User: The target is SprT-like domain-containing protein: MSSEGNEGGEPQIPDGLMEELSKELQGEDAPFANSMERDLELKWLDDGESRLGYTRFECDHNEIYRRRRLGVPPGPVTIALNRILRDDPALFRHTLAHELLHAAGLLDHDDLHARIVSKVAPAPKLRDSPVLMRLREQVLEGLPEGQWICGKCGHAWERRRVTRPTRCPKCASRFEAK
The starting design is a 71-residue minibinder: MDEDTREIVERIEKFAKGVDKIVIKRDEDGVAIIAAKKDGQPLAAYRLEYDDNGKVKRLEIELYRQAHFNQ

Co-folded model of the target and the binder:
Amino acid sequence: MSSEGNEGGEPQIPDGLMEELSKELQGEDAPFANSMERDLELKWLDDGESRLGYTRFECDHNEIYRRRRLGVPPGPVTIALNRILRDDPALFRHTLAHELLHAAGLLDHDDLHARIVSKVAPAPKLRDSPVLMRLREQVLEGLPEGQWICGKCGHAWERRRVTRPTRCPKCASRFEAK
Amino acid sequence: MDEDTREIVERIEKFAKGVDKIVIKRDEDGVAIIAAKKDGQPLAAYRLEYDDNGKVKRLEIELYRQAHFNQ
């Protein structure tokens, strides 16, 4: 009896997602939509990756935009997804839909791309996504240690935000933006 | 700025939503044109990968995990 093969595998498109995206793309300027399943590869990103996902074309941007304009297939397309998404089906579905729309030819982050993503696979709110909460905490832990100090009143407090606060929490003096 | 990078910058400026600045990071393998918030927080990028002659060979459109934190 042969031993068990690989236990892991490629990410898989959730049932119904392609049909829902195809429905919303009818009549829209998405010229790769009809051919993309034929040439699409899905994979997981390596551990430690800072990106949530990507869509990769095997030609340069000028050629991809040319193919888009002419309505010809883009060739091979790879979508890669962060392994952390395995812990959050809603975020996984959202991220994959985002990238599938790029593969379908919505190459810009414009109103059409945003509208379809939010309708078909909305991102979970931060408070409803343990994965997003974990990612946010990882970013905050990476901030330089130290304190904010108000130049006007001298109040000091711990850095808890990724960005510098706009006002002192004690005296409300405005900080200069960086 | 070279022509390929300029072309991507122009598209981001024209079409992308929620972007306050564009950060350009080059290495030996390519260039990332990063759409970011005013504090430099990356949201998304277009990465142009070079071939052995230094010409652009591939386009990647990337989504960063930080895109969700300030919404």
Where do they meet?

Advisor: The binder's fourth strand pairs with a target strand running from Leu52 to Phe57. Its first helix lies by target His61, Tyr65 and Asp108, and its second by target Leu132, Leu135 and Val139. Structures and binding effects here are all computed, and may be mistaken. Each round makes substitutions in the template, the best binder so far.

User: Round 1 puts phenylalanine in place of Ile8, glutamine in place of Leu59 and isoleucine in place of Arg65. What happens?

Advisor: It comes out far behind in the prediction, with no reliable pose. In the template, Ile8 in the first helix and Leu59 in the fourth strand both touch target His61, while Arg65 in the second helix hydrogen-bonds to target Glu49, Ser50 and Gln138. Isoleucine cannot make those side-chain bonds, but any of the substitutions could be responsible.

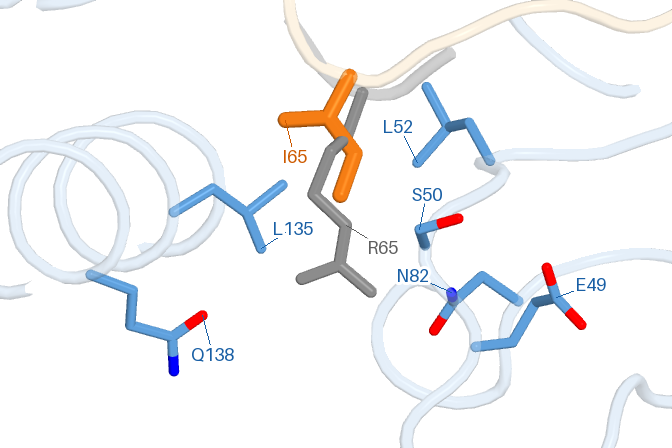
Isoleucine in place of Arg65, overlaid on the earlier pose near target Ser50 and Leu135, with old side chains gray, new ones orange and target residues blue. The close-ups each come from a single predicted structure, whose polar contacts are dashed; the text goes by what most predictions agree on, which may be fewer bonds.

User: Round 2 has methionine in place of Lys57 and phenylalanine in place of Arg65?

Advisor: These are predicted to be very harmful, leaving the pose uncertain. Lys57, on the fourth strand, bonds to target Asp60 through its backbone, as methionine also could. Phenylalanine gives up Arg65's polar contacts, but its share of the blame is unknown.

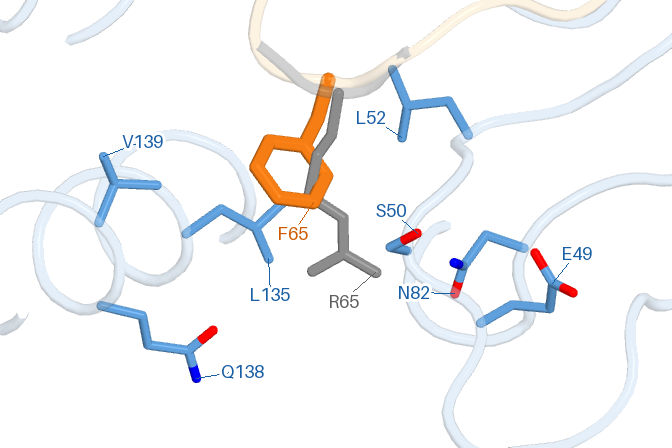
Phenylalanine in place of Arg65, near target Ser50, Leu52 and Leu135.

User: What about round 3: threonine in place of Asp39, tyrosine in place of Leu48 and valine in place of Ile61?

Advisor: The set is expected to hurt badly, and no dependable pose emerges. Asp39 is a loop residue without a lasting target contact. Leu48, on the third strand, rests against target His61, where tyrosine may be too bulky. Valine may fall short of target His102 and Leu107, which Ile61 reaches from the fourth strand.

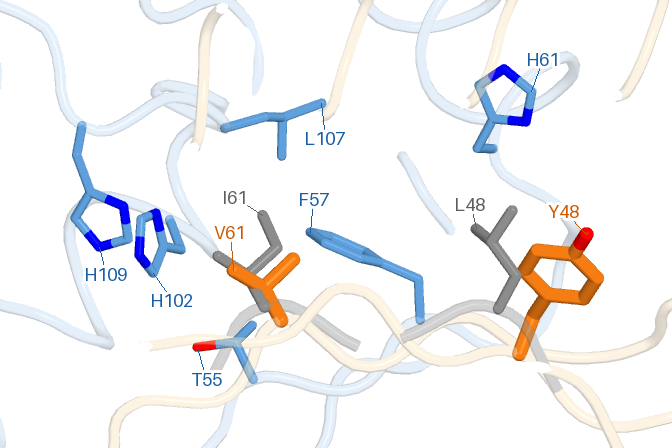
Valine in place of Ile61 and tyrosine in place of Leu48, near target His61, His102 and Leu107.

User: And round 4, aspartate in place of Ile61 and threonine in place of Glu62?

Advisor: This falls far behind in the prediction, without a trustworthy pose. Aspartate would put a charge against target Leu107, and threonine cannot keep Glu62's salt bridge to target Arg51. Burying a charge seems the likelier problem, though neither is tested alone.

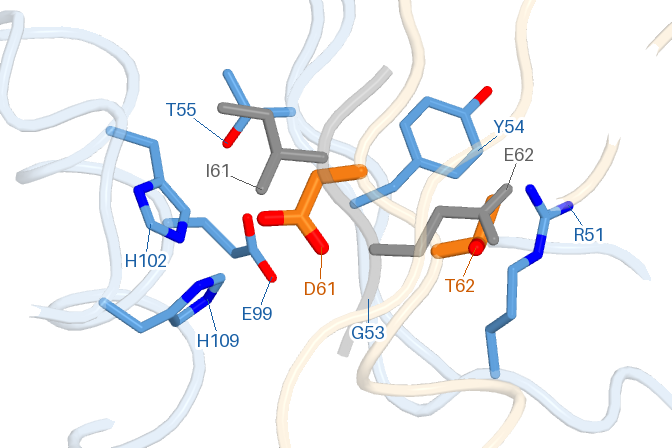
Aspartate in place of Ile61 and threonine in place of Glu62, overlaid on the earlier pose near target Arg51 and His102.

User: How does round 5 fare, with glutamate in place of Ala44 and tyrosine in place of Val56?

Advisor: It is predicted to be strongly deleterious, and the binder cannot be placed reliably. Ala44, on the third strand, grazes target His109, while the loop residue Val56 nestles against target Asp60 and His61. Either larger side chain might crowd the interface.

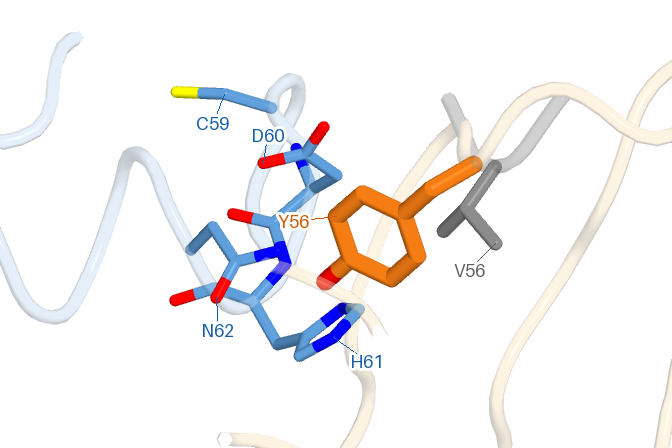
Tyrosine in place of Val56, overlaid on the earlier pose near target Asp60 and His61.

User: Round 6 uses alanine in place of Tyr46 and glutamine in place of Glu60. The result?

Advisor: Both together are expected to hurt greatly, with the pose left in doubt. Tyr46, on the third strand, hydrogen-bonds to target His109 and the backbone of Leu107. Glu60, on the fourth, forms salt bridges with target Arg51 and Arg56. Removing the ring and the charge plausibly weakens both patches.

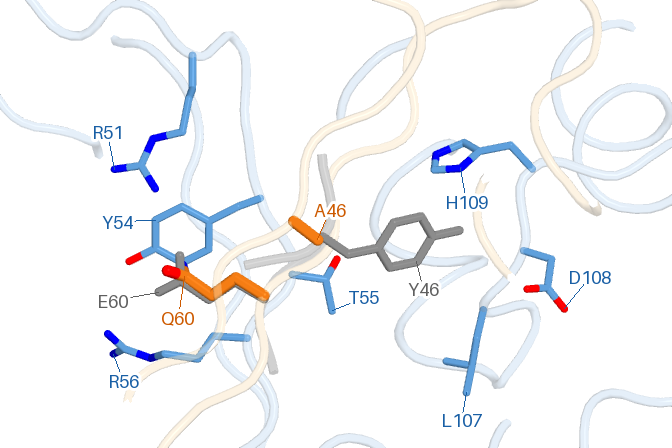
Glutamine in place of Glu60 and alanine in place of Tyr46, overlaid on the earlier pose near target Arg51, Arg56 and His109.

User: What of serine in place of Ala16 and tyrosine in place of Arg65 in round 7?

Advisor: This comes out ahead in the prediction and becomes the template. In the loop, Ser16 only brushes target His109, as alanine does. The binder's new Tyr65 drops arginine's hydrogen bonds but still lies against target Ser50, Leu52 and Leu135, so those bonds appear dispensable. A ring may suit these leucines, although phenylalanine fares poorly in round 2 with a different companion substitution. The credit belongs to the pair.

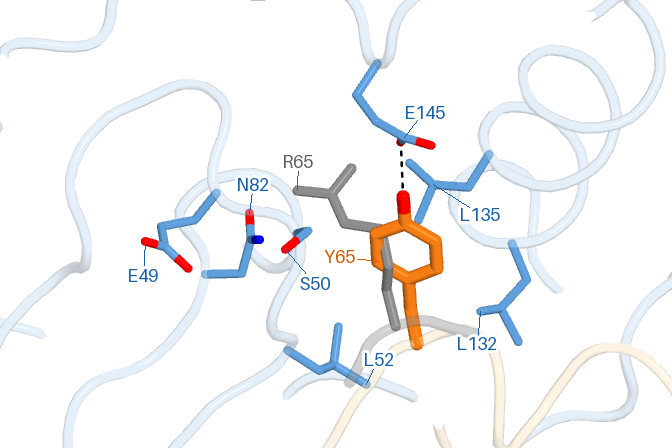
Tyrosine in place of Arg65, near target Ser50, Leu52 and Leu135.

User: Round 8 tries asparagine in place of Asp4 and phenylalanine in place of Leu59?

Advisor: The pair is predicted to be neutral, so the template stays. Asn4, in the first helix, still touches target His61 but loses the hydrogen bond. Phe59 keeps the backbone pairing and adds contact with target Phe57 and Asp60, suggesting room for a larger hydrophobic group.

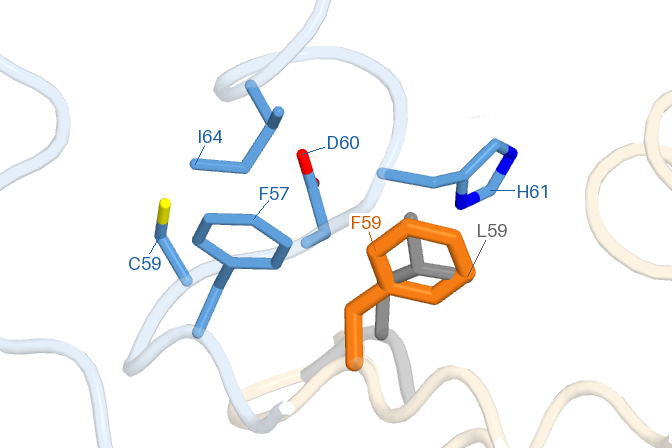
Phenylalanine in place of Leu59, near target Phe57, Asp60 and His61.

User: And round 9, those same substitutions plus glutamine in place of Glu7?

Advisor: They are predicted to be harmless but no improvement, and are not kept. Gln7, in the first helix, hydrogen-bonds to target His61 and Asn62, which the template's Glu7 only skims. Compared with round 8, the amide makes little difference.

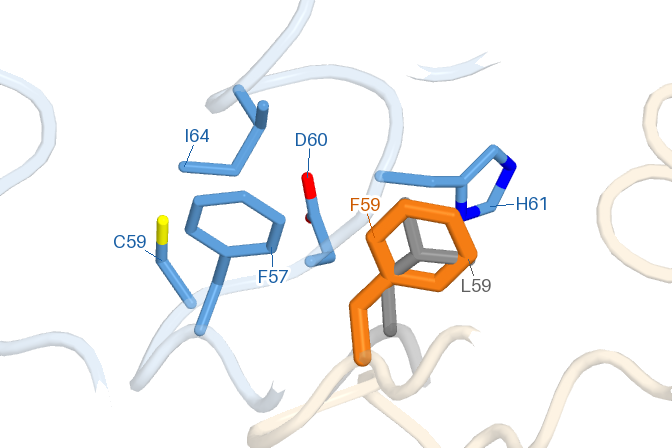
Phenylalanine in place of Leu59, near target Phe57 and His61.

User: Round 10 has phenylalanine in place of Tyr46, tryptophan in place of Glu60 and lysine in place of Gln66. How does it do?

Advisor: It comes out well behind in the prediction, by a large margin. Phe46 lacks the hydroxyl that bonds to the backbone of target Leu107. Trp60 still lies on target Tyr54 and Arg56 but forms no salt bridges. Position 66, in the second helix, hardly meets the target either way. As in round 6, the lost polar contacts are plausible causes but cannot be separated.

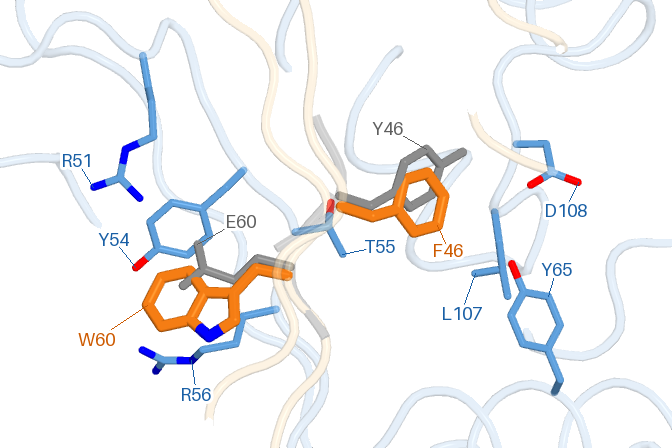
Tryptophan in place of Glu60 and phenylalanine in place of Tyr46, near target Arg51, Arg56 and Leu107.

User: What does round 11 give, with asparagine in place of Asp4, glutamine in place of Glu7 and proline in place of Glu62?

Advisor: The combination is predicted to be beneficial, and all three enter the template. Both amides hydrogen-bond to target His61, and Gln7 also to target Asn62. Pro62 stays against target Arg51 but loses the salt bridge and the contact with target Tyr54. Binder Ala44 and Tyr46 now press on target His109. Proline may stiffen the strand between residues 61 and 63, which make the backbone bonds. The amides bring no gain in round 9, which points toward proline, but that round also carries Phe59.

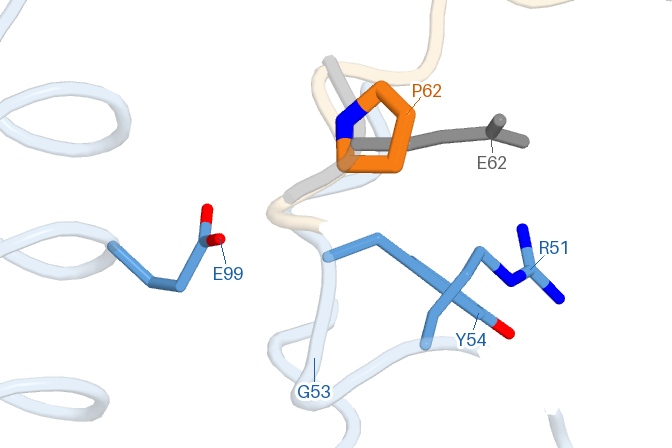
Proline in place of Glu62, near target Arg51 and Tyr54.

User: In round 12, leucine in place of Ser16 and leucine in place of His68?

Advisor: These come out level in the prediction, leaving the template unchanged. Leu16 makes fuller contact with target His109. Leu68, in the second helix, keeps target Leu132 but loses His94, and binder Lys17 loses its salt bridge to target Asp111. Gains and losses may cancel.

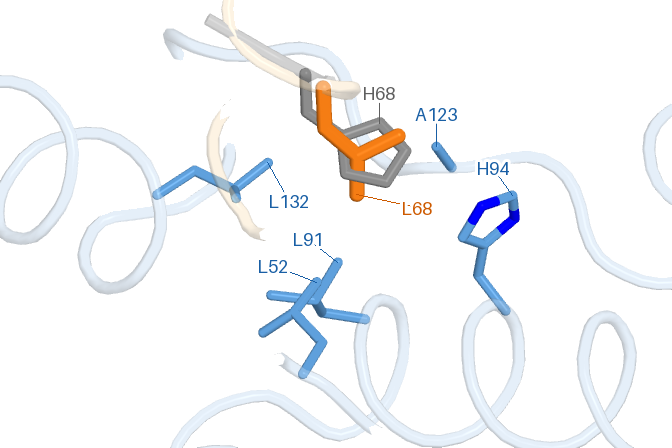
Leucine in place of His68, near target His94 and Leu132.

User: Round 13 puts leucine in place of Lys25 and leucine in place of Phe69. What follows?

Advisor: The prediction puts it far behind, with no convincing pose. Lys25, on the first strand, has no stable target contact, though it could matter to the fold. Phe69, in the second helix, covers target Leu135, Arg136 and Val139, a patch that leucine may fill poorly.

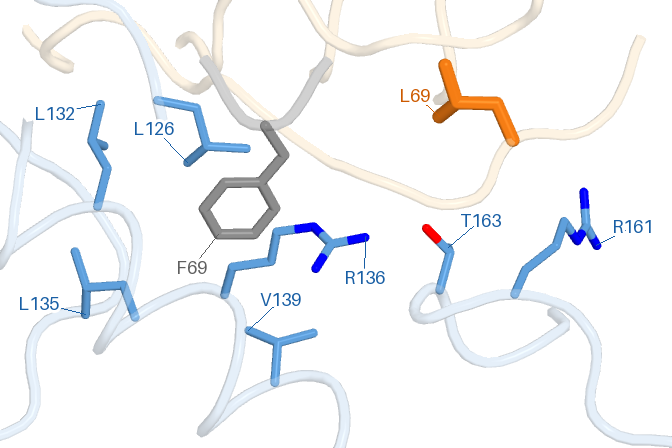
Leucine in place of Phe69, overlaid on the earlier pose near target Leu135, Arg136 and Val139.

User: And methionine in place of Phe15 with tyrosine in place of Phe69, in round 14?

Advisor: That is predicted to be highly deleterious. Met15, in the first helix, scarcely reaches target Asp108, where phenylalanine sits snugly. Tyr69 retains only a glancing contact with target Leu135, perhaps because its hydroxyl fits this largely nonpolar patch badly. Binder Lys17 and Tyr46 also lose their holds on target Asp111 and His109, respectively.

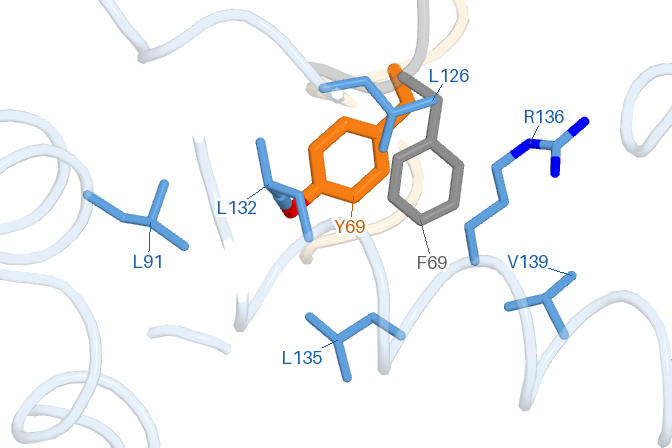
Tyrosine in place of Phe69, near target Leu135, Arg136 and Val139.

User: How about round 15: lysine in place of Asn4, isoleucine in place of Arg11 and tyrosine in place of Phe15?

Advisor: These first-helix substitutions are expected to hurt severely. Lys4 loses the hydrogen bond to target His61. Ile11 still touches target Tyr65 but gives up arginine's hydrogen bond to it and the salt bridge to target Asp108. Tyr15 preserves the contact with that aspartate, while binder Tyr46 leaves target His109. Losing arginine is a reasonable suspect, though unproven.

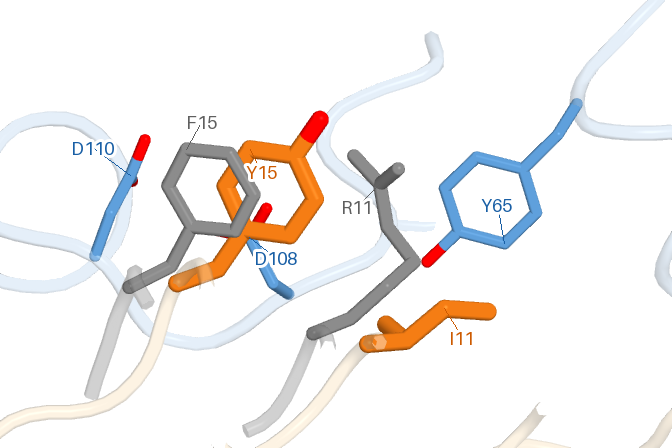
Isoleucine in place of Arg11 and tyrosine in place of Phe15, near target Tyr65 and Asp108.

User: Round 16 has alanine in place of Arg58, methionine in place of Glu60 and isoleucine in place of Leu63?

Advisor: The trio is predicted to be very harmful, and its pose is unreliable. All lie on the fourth strand. The first two remove the charges that pair with target Glu58 and Arg51, respectively. Isoleucine's branching may also disturb Leu63's fit against target Leu52, Thr95 and His98.

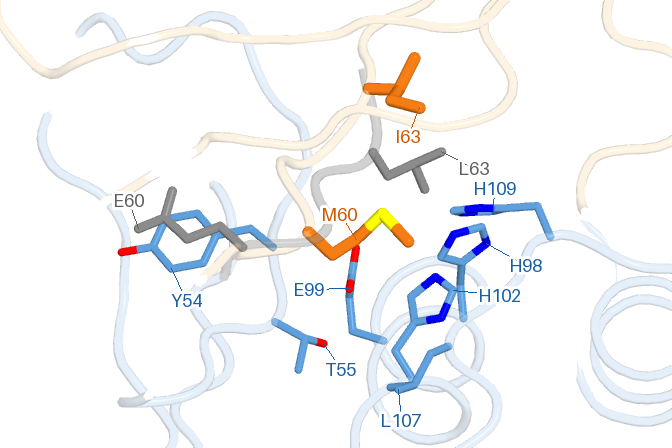
Isoleucine in place of Leu63 and methionine in place of Glu60, overlaid on the earlier pose near target Tyr54 and His98.

User: What about histidine in place of Arg11, asparagine in place of Phe15 and arginine in place of Lys57, in round 17?

Advisor: It comes out a long way behind in the prediction, with no secure pose. Shorter and mostly uncharged, histidine is unlikely to keep the salt bridge to target Asp108, and asparagine lacks the ring that lies against it. Lys57's backbone bond, now to target Cys59, should be open to arginine too.

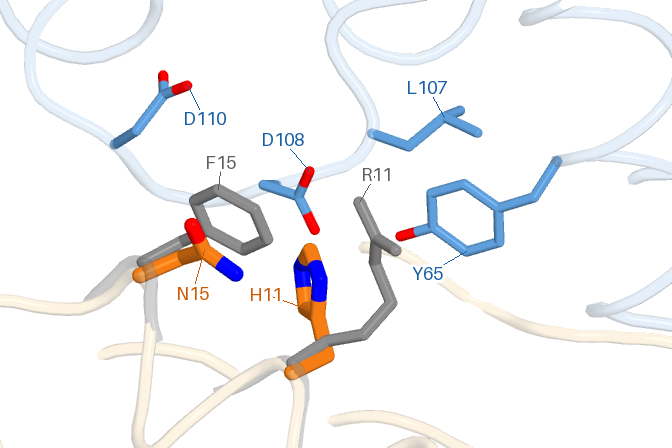
Histidine in place of Arg11 and asparagine in place of Phe15, overlaid on the earlier pose near target Tyr65 and Asp108.

User: Which design is best overall?

Advisor: The template from round 11: MDENTRQIVERIEKFSKGVDKIVIKRDEDGVAIIAAKKDGQPLAAYRLEYDDNGKVKRLEIPLYYQAHFNQ
It carries Asn4, Gln7, Ser16, Pro62 and Tyr65, and comes out far ahead of the start in the prediction, with a confidently modelled interface.

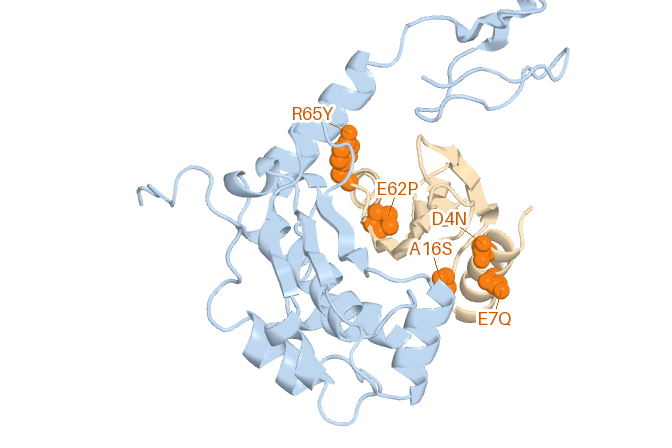
The whole final complex, with the target pale blue, the binder pale orange and side chains that differ from the start as orange spheres.

User: What does this target want from a binder?

Advisor: The predictions favor a strand that pairs with the target's backbone through binder positions 57, 59, 61 and 63. It needs hydrophobic side chains at 59, 61 and 63, with leucine or phenylalanine accepted at 59. Arg58 and Glu60 complement target Glu58 and Arg51, while 62 can trade its charge for proline.

On one flank, the favored binder sets Tyr65 and Phe69 against the nonpolar patch around target Leu135 and Val139. On the other, Arg11 and Phe15 meet target Asp108, Tyr46 bonds to target Leu107 and His109, and amides at 4 and 7 face target His61. Positions 16 and 68 appear more tolerant.

The predictions argue against shrinking or charging Ile61, enlarging Ala44, Leu48 or Val56, removing the charge of Arg11 or Glu60, and replacing Tyr46 or Phe69. Each warning comes from substitutions made together, so it is firmer for the combination than for any single residue.